Changes to a nanobody against Nitrospinota glutaredoxin

The target was glutaredoxin from Nitrospinota, possibly one domain of it: MKSISLIYSSSCPNYKPTRQMLEEIGLAFIEINQDDLHEGCFGKNFSSPTVLVDNDIVIFGGETDSSEGACTTNLPDNEELRNLLSGLT

The starting nanobody, numbered sequentially along its chain: QVKLEESGGGLVQAGRSLRLSCAASEHLRFIFSLGWFRQAPGKERESVAVIRLVDDDTSYADSVKGRFTISRDNAKKTLYLQMNSLKPEDTAVYYCAAAKTYRGPFDSWGQGTQVTVSS

All structures and effects described here were computed by a prediction model, not measured, and real binding may differ.

The first round combined R29L, F30L, I31P and Y102R, which I'd call a heavy loser for predicted binding. The model could not place the variant reliably. In the starting binder's CDR1, R29 hydrogen-bonded to the backbone of target N55, while F30 and I31 made backbone hydrogen bonds with target D56 and V58. In CDR3, Y102 lay against target F60, P76, E80 and L84. Proline lacks a backbone NH and may have broken the CDR1 pairing, though any of these changes could have contributed.

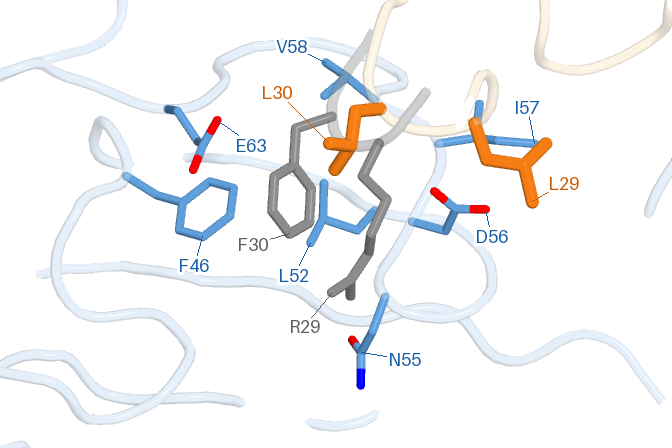
F30L and R29L laid onto the earlier pose near target F46, L52, N55 and D56, with old side chains gray, new ones orange and target residues blue. Throughout, dashed lines are the polar contacts of just the one model drawn; the text goes by what most predictions agree on, which may be fewer bonds.

With I31V and Y102W in place, predicted binding fell, and the starting design was kept. Binder V31 retained the backbone bond to target V58. W102 covered the same patch as tyrosine but traded a hydrogen bond with target E80 for one with the N74 backbone. Its neighbor T101 lost a bond to the target G61 backbone, suggesting that the larger ring shifted CDR3.

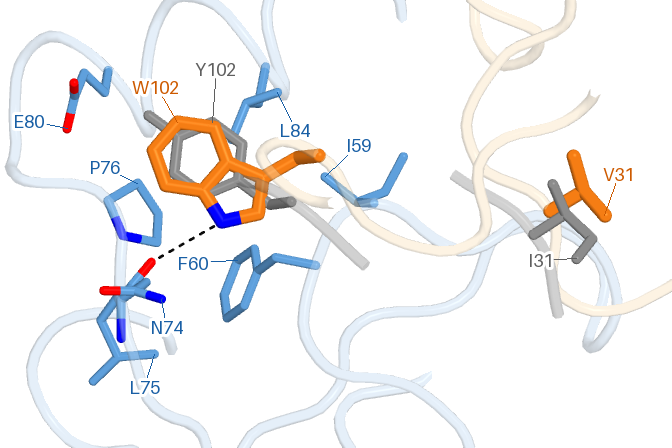
Y102W and I31V, with target F60, N74, P76, E80 and L84.

Under F30I and I31Y, the modelled affinity moved sharply downward, and no dependable pose emerged. The binder's F30 ring had rested among target F42, F46, L52, D56 and E63. A shorter, branched isoleucine probably filled that site poorly, although the bulky tyrosine next door could also have interfered.

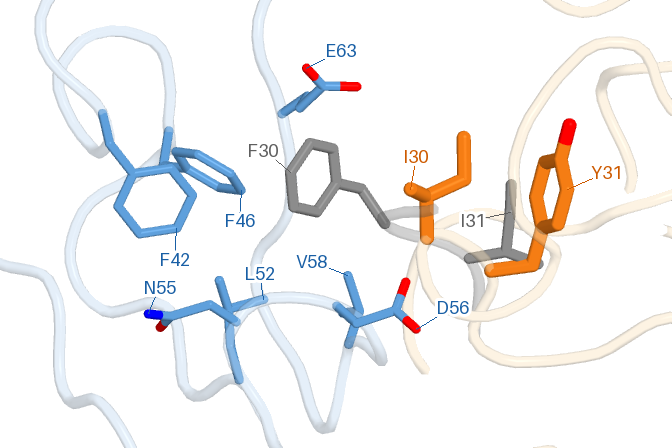
F30I and I31Y laid onto the earlier pose near target F42, F46, L52 and V58.

I'd call the next pair, L28P and F30L, a big loser for computed binding. Binder position 28 only grazed target D56 before and after. L30 kept the backbone bond to D56 but no longer reached target F42, and binder T101 lost its bond to G61. Leucine apparently supplied the greasiness of phenylalanine without its reach.

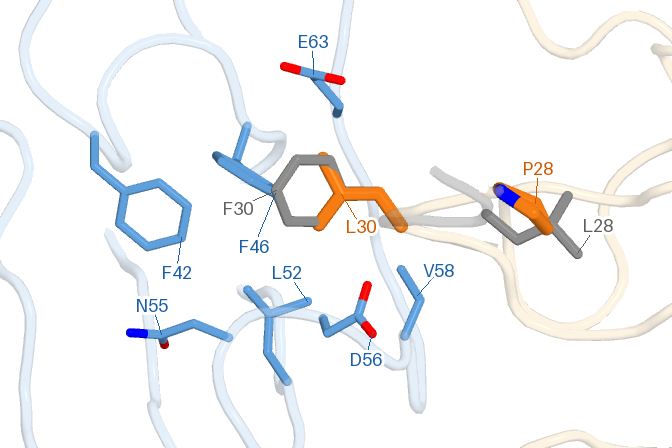
F30L and L28P, with target F42, F46, L52 and D56.

With T101S and Y102W in place, predicted binding rose, and this became the best design so far. Binder S101 only brushed target G61, where threonine had hydrogen-bonded. W102 gave up the bond to target E80 but spread onto N74 and L75 while still covering F60, P76, E80 and L84. Binder F32 also reached target V58, and R103 gained a backbone bond to N74. Since tryptophan had fared worse beside T101 in round two, the smaller serine may have let it settle.

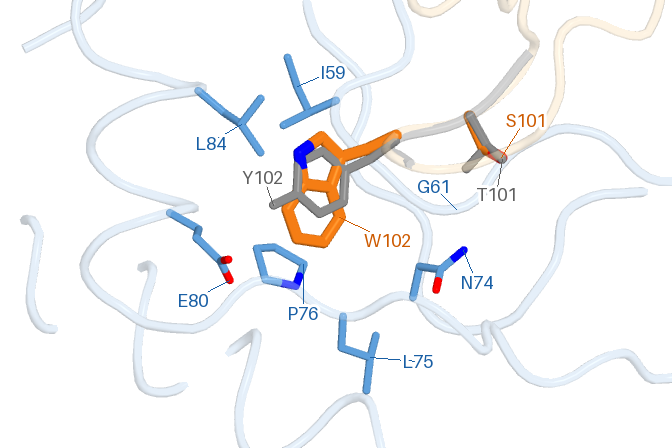
Y102W and T101S, with target G61, N74, L75, P76, E80 and L84.

Under I31V and D107S, the expected affinity moved upward, and both changes were carried forward. Binder V31 made the same backbone bond to target V58, and position 107 in CDR3 had no lasting target contact either way. Binder R29 even lost a salt bridge to target D56, so the contacts did not explain the gain.

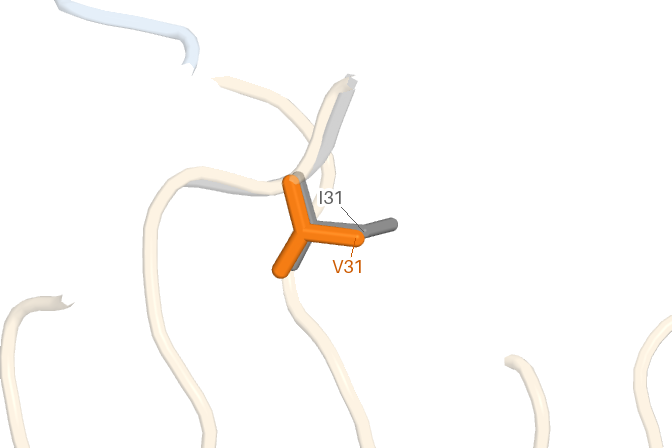
I31V, with no target residue close enough to draw.

I'd call R29N with R103I a loser for predicted binding against that new best. Binder N29 lost arginine's bond to the target N55 backbone, probably because it was too short. I103 still touched target N74 but lacked the backbone bond to it and the salt bridge to E80. Binder S101, which had bonded to G61 in the best design so far, let go as well.

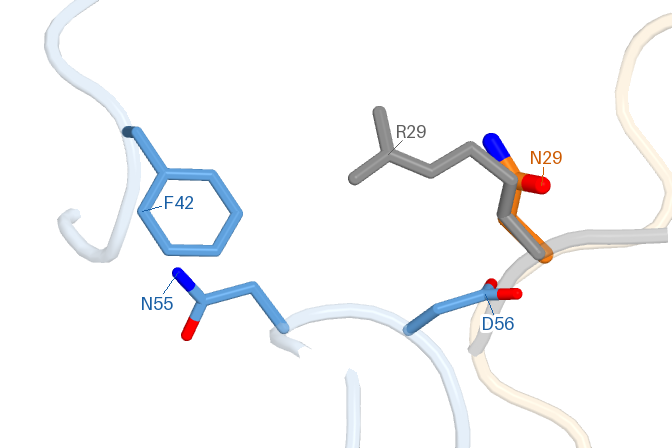
R29N, with target F42, N55 and D56.

With F32Y and K100Y in place, modelled binding fell. Binder Y32 met target V58, I59 and L84 just as phenylalanine had, and position 100 stayed at the fringe of target V58, G61 and G62. The contacts showed no clear cause, though a hydroxyl may have been costly among the nonpolar neighbors of position 32.

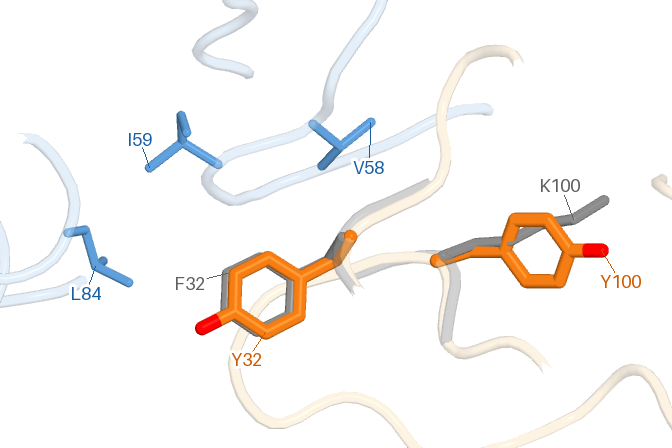
F32Y and K100Y, with target V58, I59 and L84.

Under L28S and F30I, the predicted affinity dropped steeply. Binder S28 gave up only a faint contact with target D56. I30 held on to target F46 and D56 but lost F42, L52, E63 and the backbone bond, and R52 in the binder's CDR2 lost its hydrogen bond to target N83. The underfilled site at position 30 seemed the likelier cause.

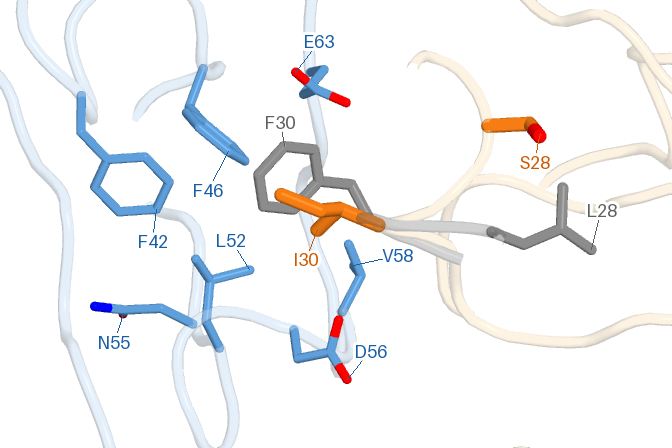
F30I and L28S, with target F42, F46, L52, D56 and E63.

I'd call R29N with V31L a heavy loser for expected binding, and its pose was uncertain. These binder positions had bonded to the backbone at target N55 and V58. R29N had cost less in round seven, so leucine may have added to the damage. Unlike valine and isoleucine, it lacks the beta branch that favors an extended backbone.

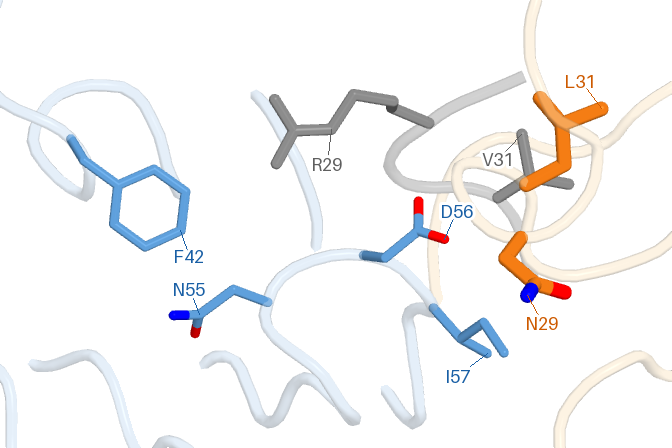
R29N and V31L laid onto the earlier pose near target N55, D56 and I57.

With R29K and K100S in place, computed binding fell. Binder K29 leaned against target D56 but lost the bond to the N55 backbone, while S100 remained as peripheral as lysine. Positive charge alone apparently did not replace arginine's broad hydrogen-bonding head.

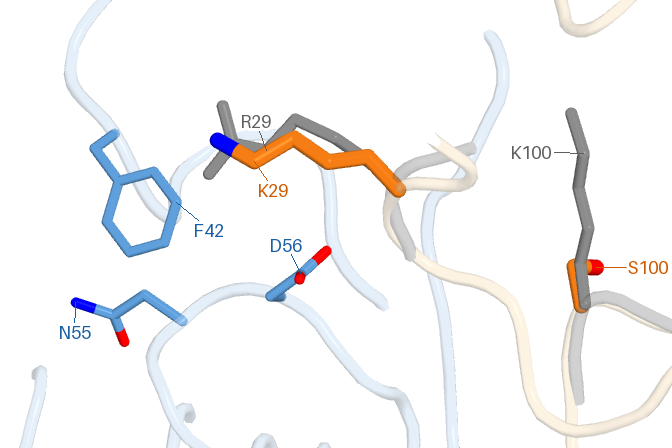
R29K and K100S, with target F42, N55 and D56.

Under V31I, L53W, W102Y and S107K, the modelled affinity moved far downward, with no trustworthy pose. Binder L53 in CDR2 had sat against target I57, and W102 had covered the patch around target F60 and P76. Since I31 and Y102 had both allowed a pose in the starting design, crowding by W53 or the new charge at 107 were plausible suspects, though neither was tested alone.

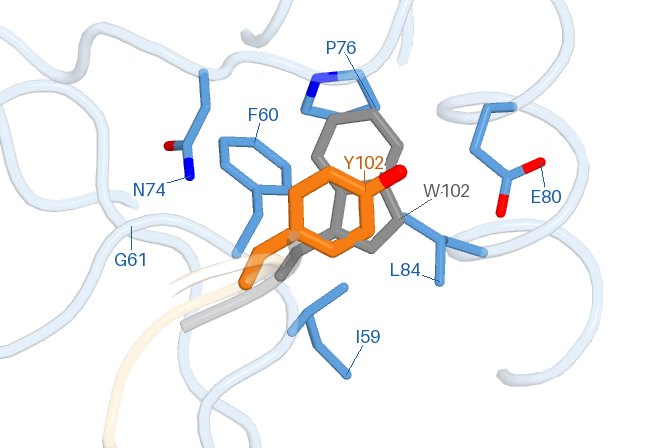
W102Y, with target F60, N74, P76, E80 and L84.

I'd call F30W with F32E a major loser for predicted binding. The model again found no convincing placement. Tryptophan may have been too large for the binder's F30 site by target F42 and F46. Glutamate put a charge where F32 had met nonpolar target V58, I59 and L84, which would usually be costly.

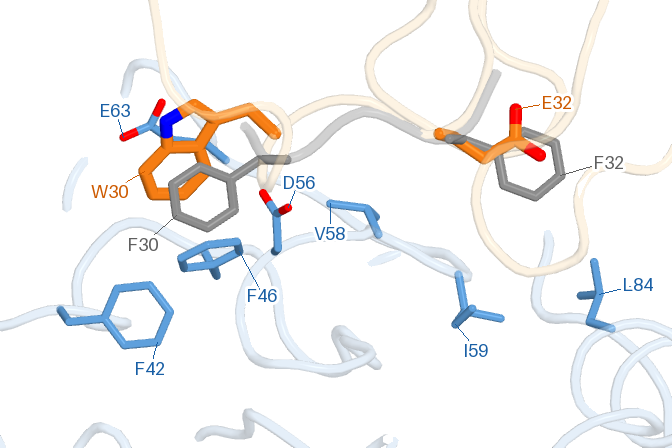
F30W and F32E, with target F42, F46, V58, I59 and L84.

With F30N, V31I, S101G and S107K in place, expected binding fell sharply and the pose was unresolved. Small, polar asparagine was a poor chemical match for target F42, F46 and L52. Glycine could also have loosened CDR3 where binder S101 had bonded to target G61, but these effects could not be separated.

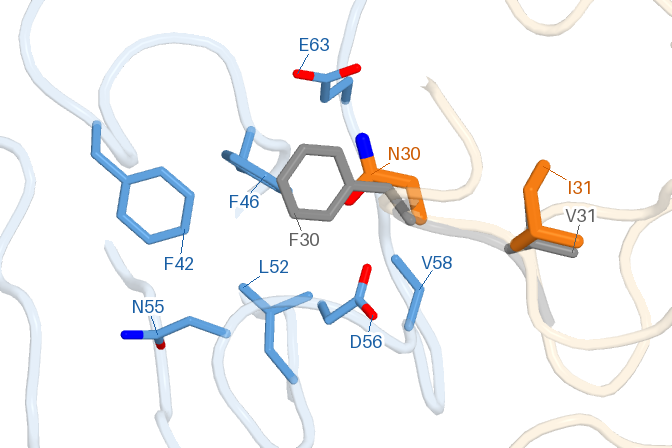
F30N and V31I, with target F42, F46, L52 and V58.

Under L28N, S33A, K100Y and R103G, the predicted affinity moved upward, and all were carried forward. Binder N28 and A33 made no lasting target contact, and Y100 only skimmed target V58, G61 and G62. G103 kept the backbone bond to target N74 while giving up the E80 salt bridge, which therefore appeared dispensable. Elsewhere in the binder, R29 regained its salt bridge to target D56, V54 met V53, and S101 met F60. The loops may have seated better, but no single change could take the credit.

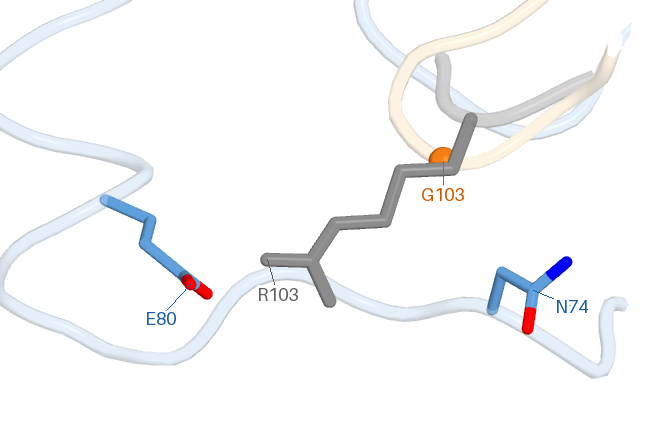
R103G, with target N74 and E80.

I'd call F32Y with Y100K a big loser for modelled binding against that design. Binder Y32 kept target V58 and I59 but lost L84, while K100 stayed peripheral. The binder also lost R52's bond to target N83 and the new contacts at V54 and S101. This second decline with Y32 hinted that its hydroxyl was unwelcome, although position 100 had changed both times.

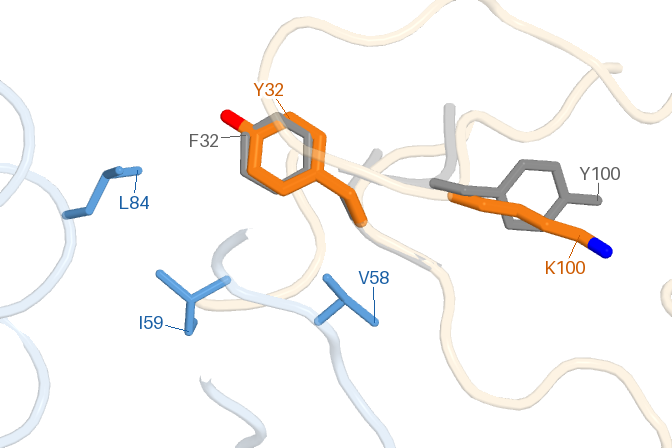
F32Y and Y100K, with target V58, I59 and L84.

With F30L and G103N in place, predicted binding fell steeply. Binder L30 again missed target F42, and its backbone bonded to E63 instead of D56. N103 lost the backbone bond to target N74, and R29 lost its hold on both N55 and D56. Both loops seemed to have slipped.

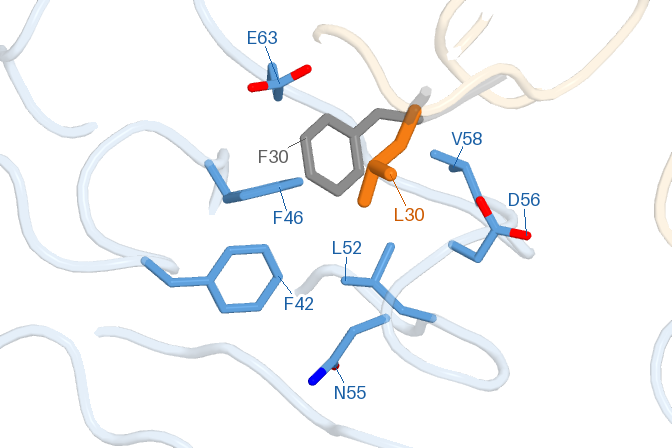
F30L, with target F42, F46, L52, D56 and E63.

The best design overall came from round fifteen and carried L28N, I31V, S33A, K100Y, T101S, Y102W, R103G and D107S. It had a confidently modelled interface and far better predicted binding than the start: QVKLEESGGGLVQAGRSLRLSCAASEHNRFVFALGWFRQAPGKERESVAVIRLVDDDTSYADSVKGRFTISRDNAKKTLYLQMNSLKPEDTAVYYCAAAYSWGGPFSSWGQGTQVTVSS

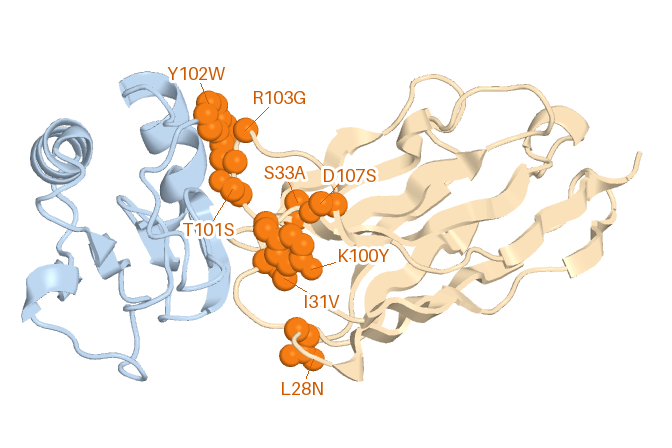
The whole final complex, with the target pale blue, the binder pale orange and side chains that differ from the start as orange spheres.

For this target, the predictions favored a CDR1 that bonded along the backbone from target N55 to V58. That meant arginine at binder 29 for N55 and D56, phenylalanine at 30 for F42, F46 and L52, valine or isoleucine at 31, and phenylalanine at 32 for V58, I59 and L84. In CDR2, the favored design kept R52 for target N83 and the nonpolar L53 and V54 for I57, V53 and I59. In CDR3, the predictions favored tryptophan at 102 across target F60, L75, P76 and L84, flanked by a small serine at 101 and a residue at 103 that preserved the backbone bond to N74, as glycine did.

The predictions argued most strongly against replacing binder F30, since every variant that did so fared far worse. They also disfavored losing R29, placing proline, leucine or tyrosine at 31, and adding polarity or charge at 32. Every round combined several changes, so these preferences remain inferences.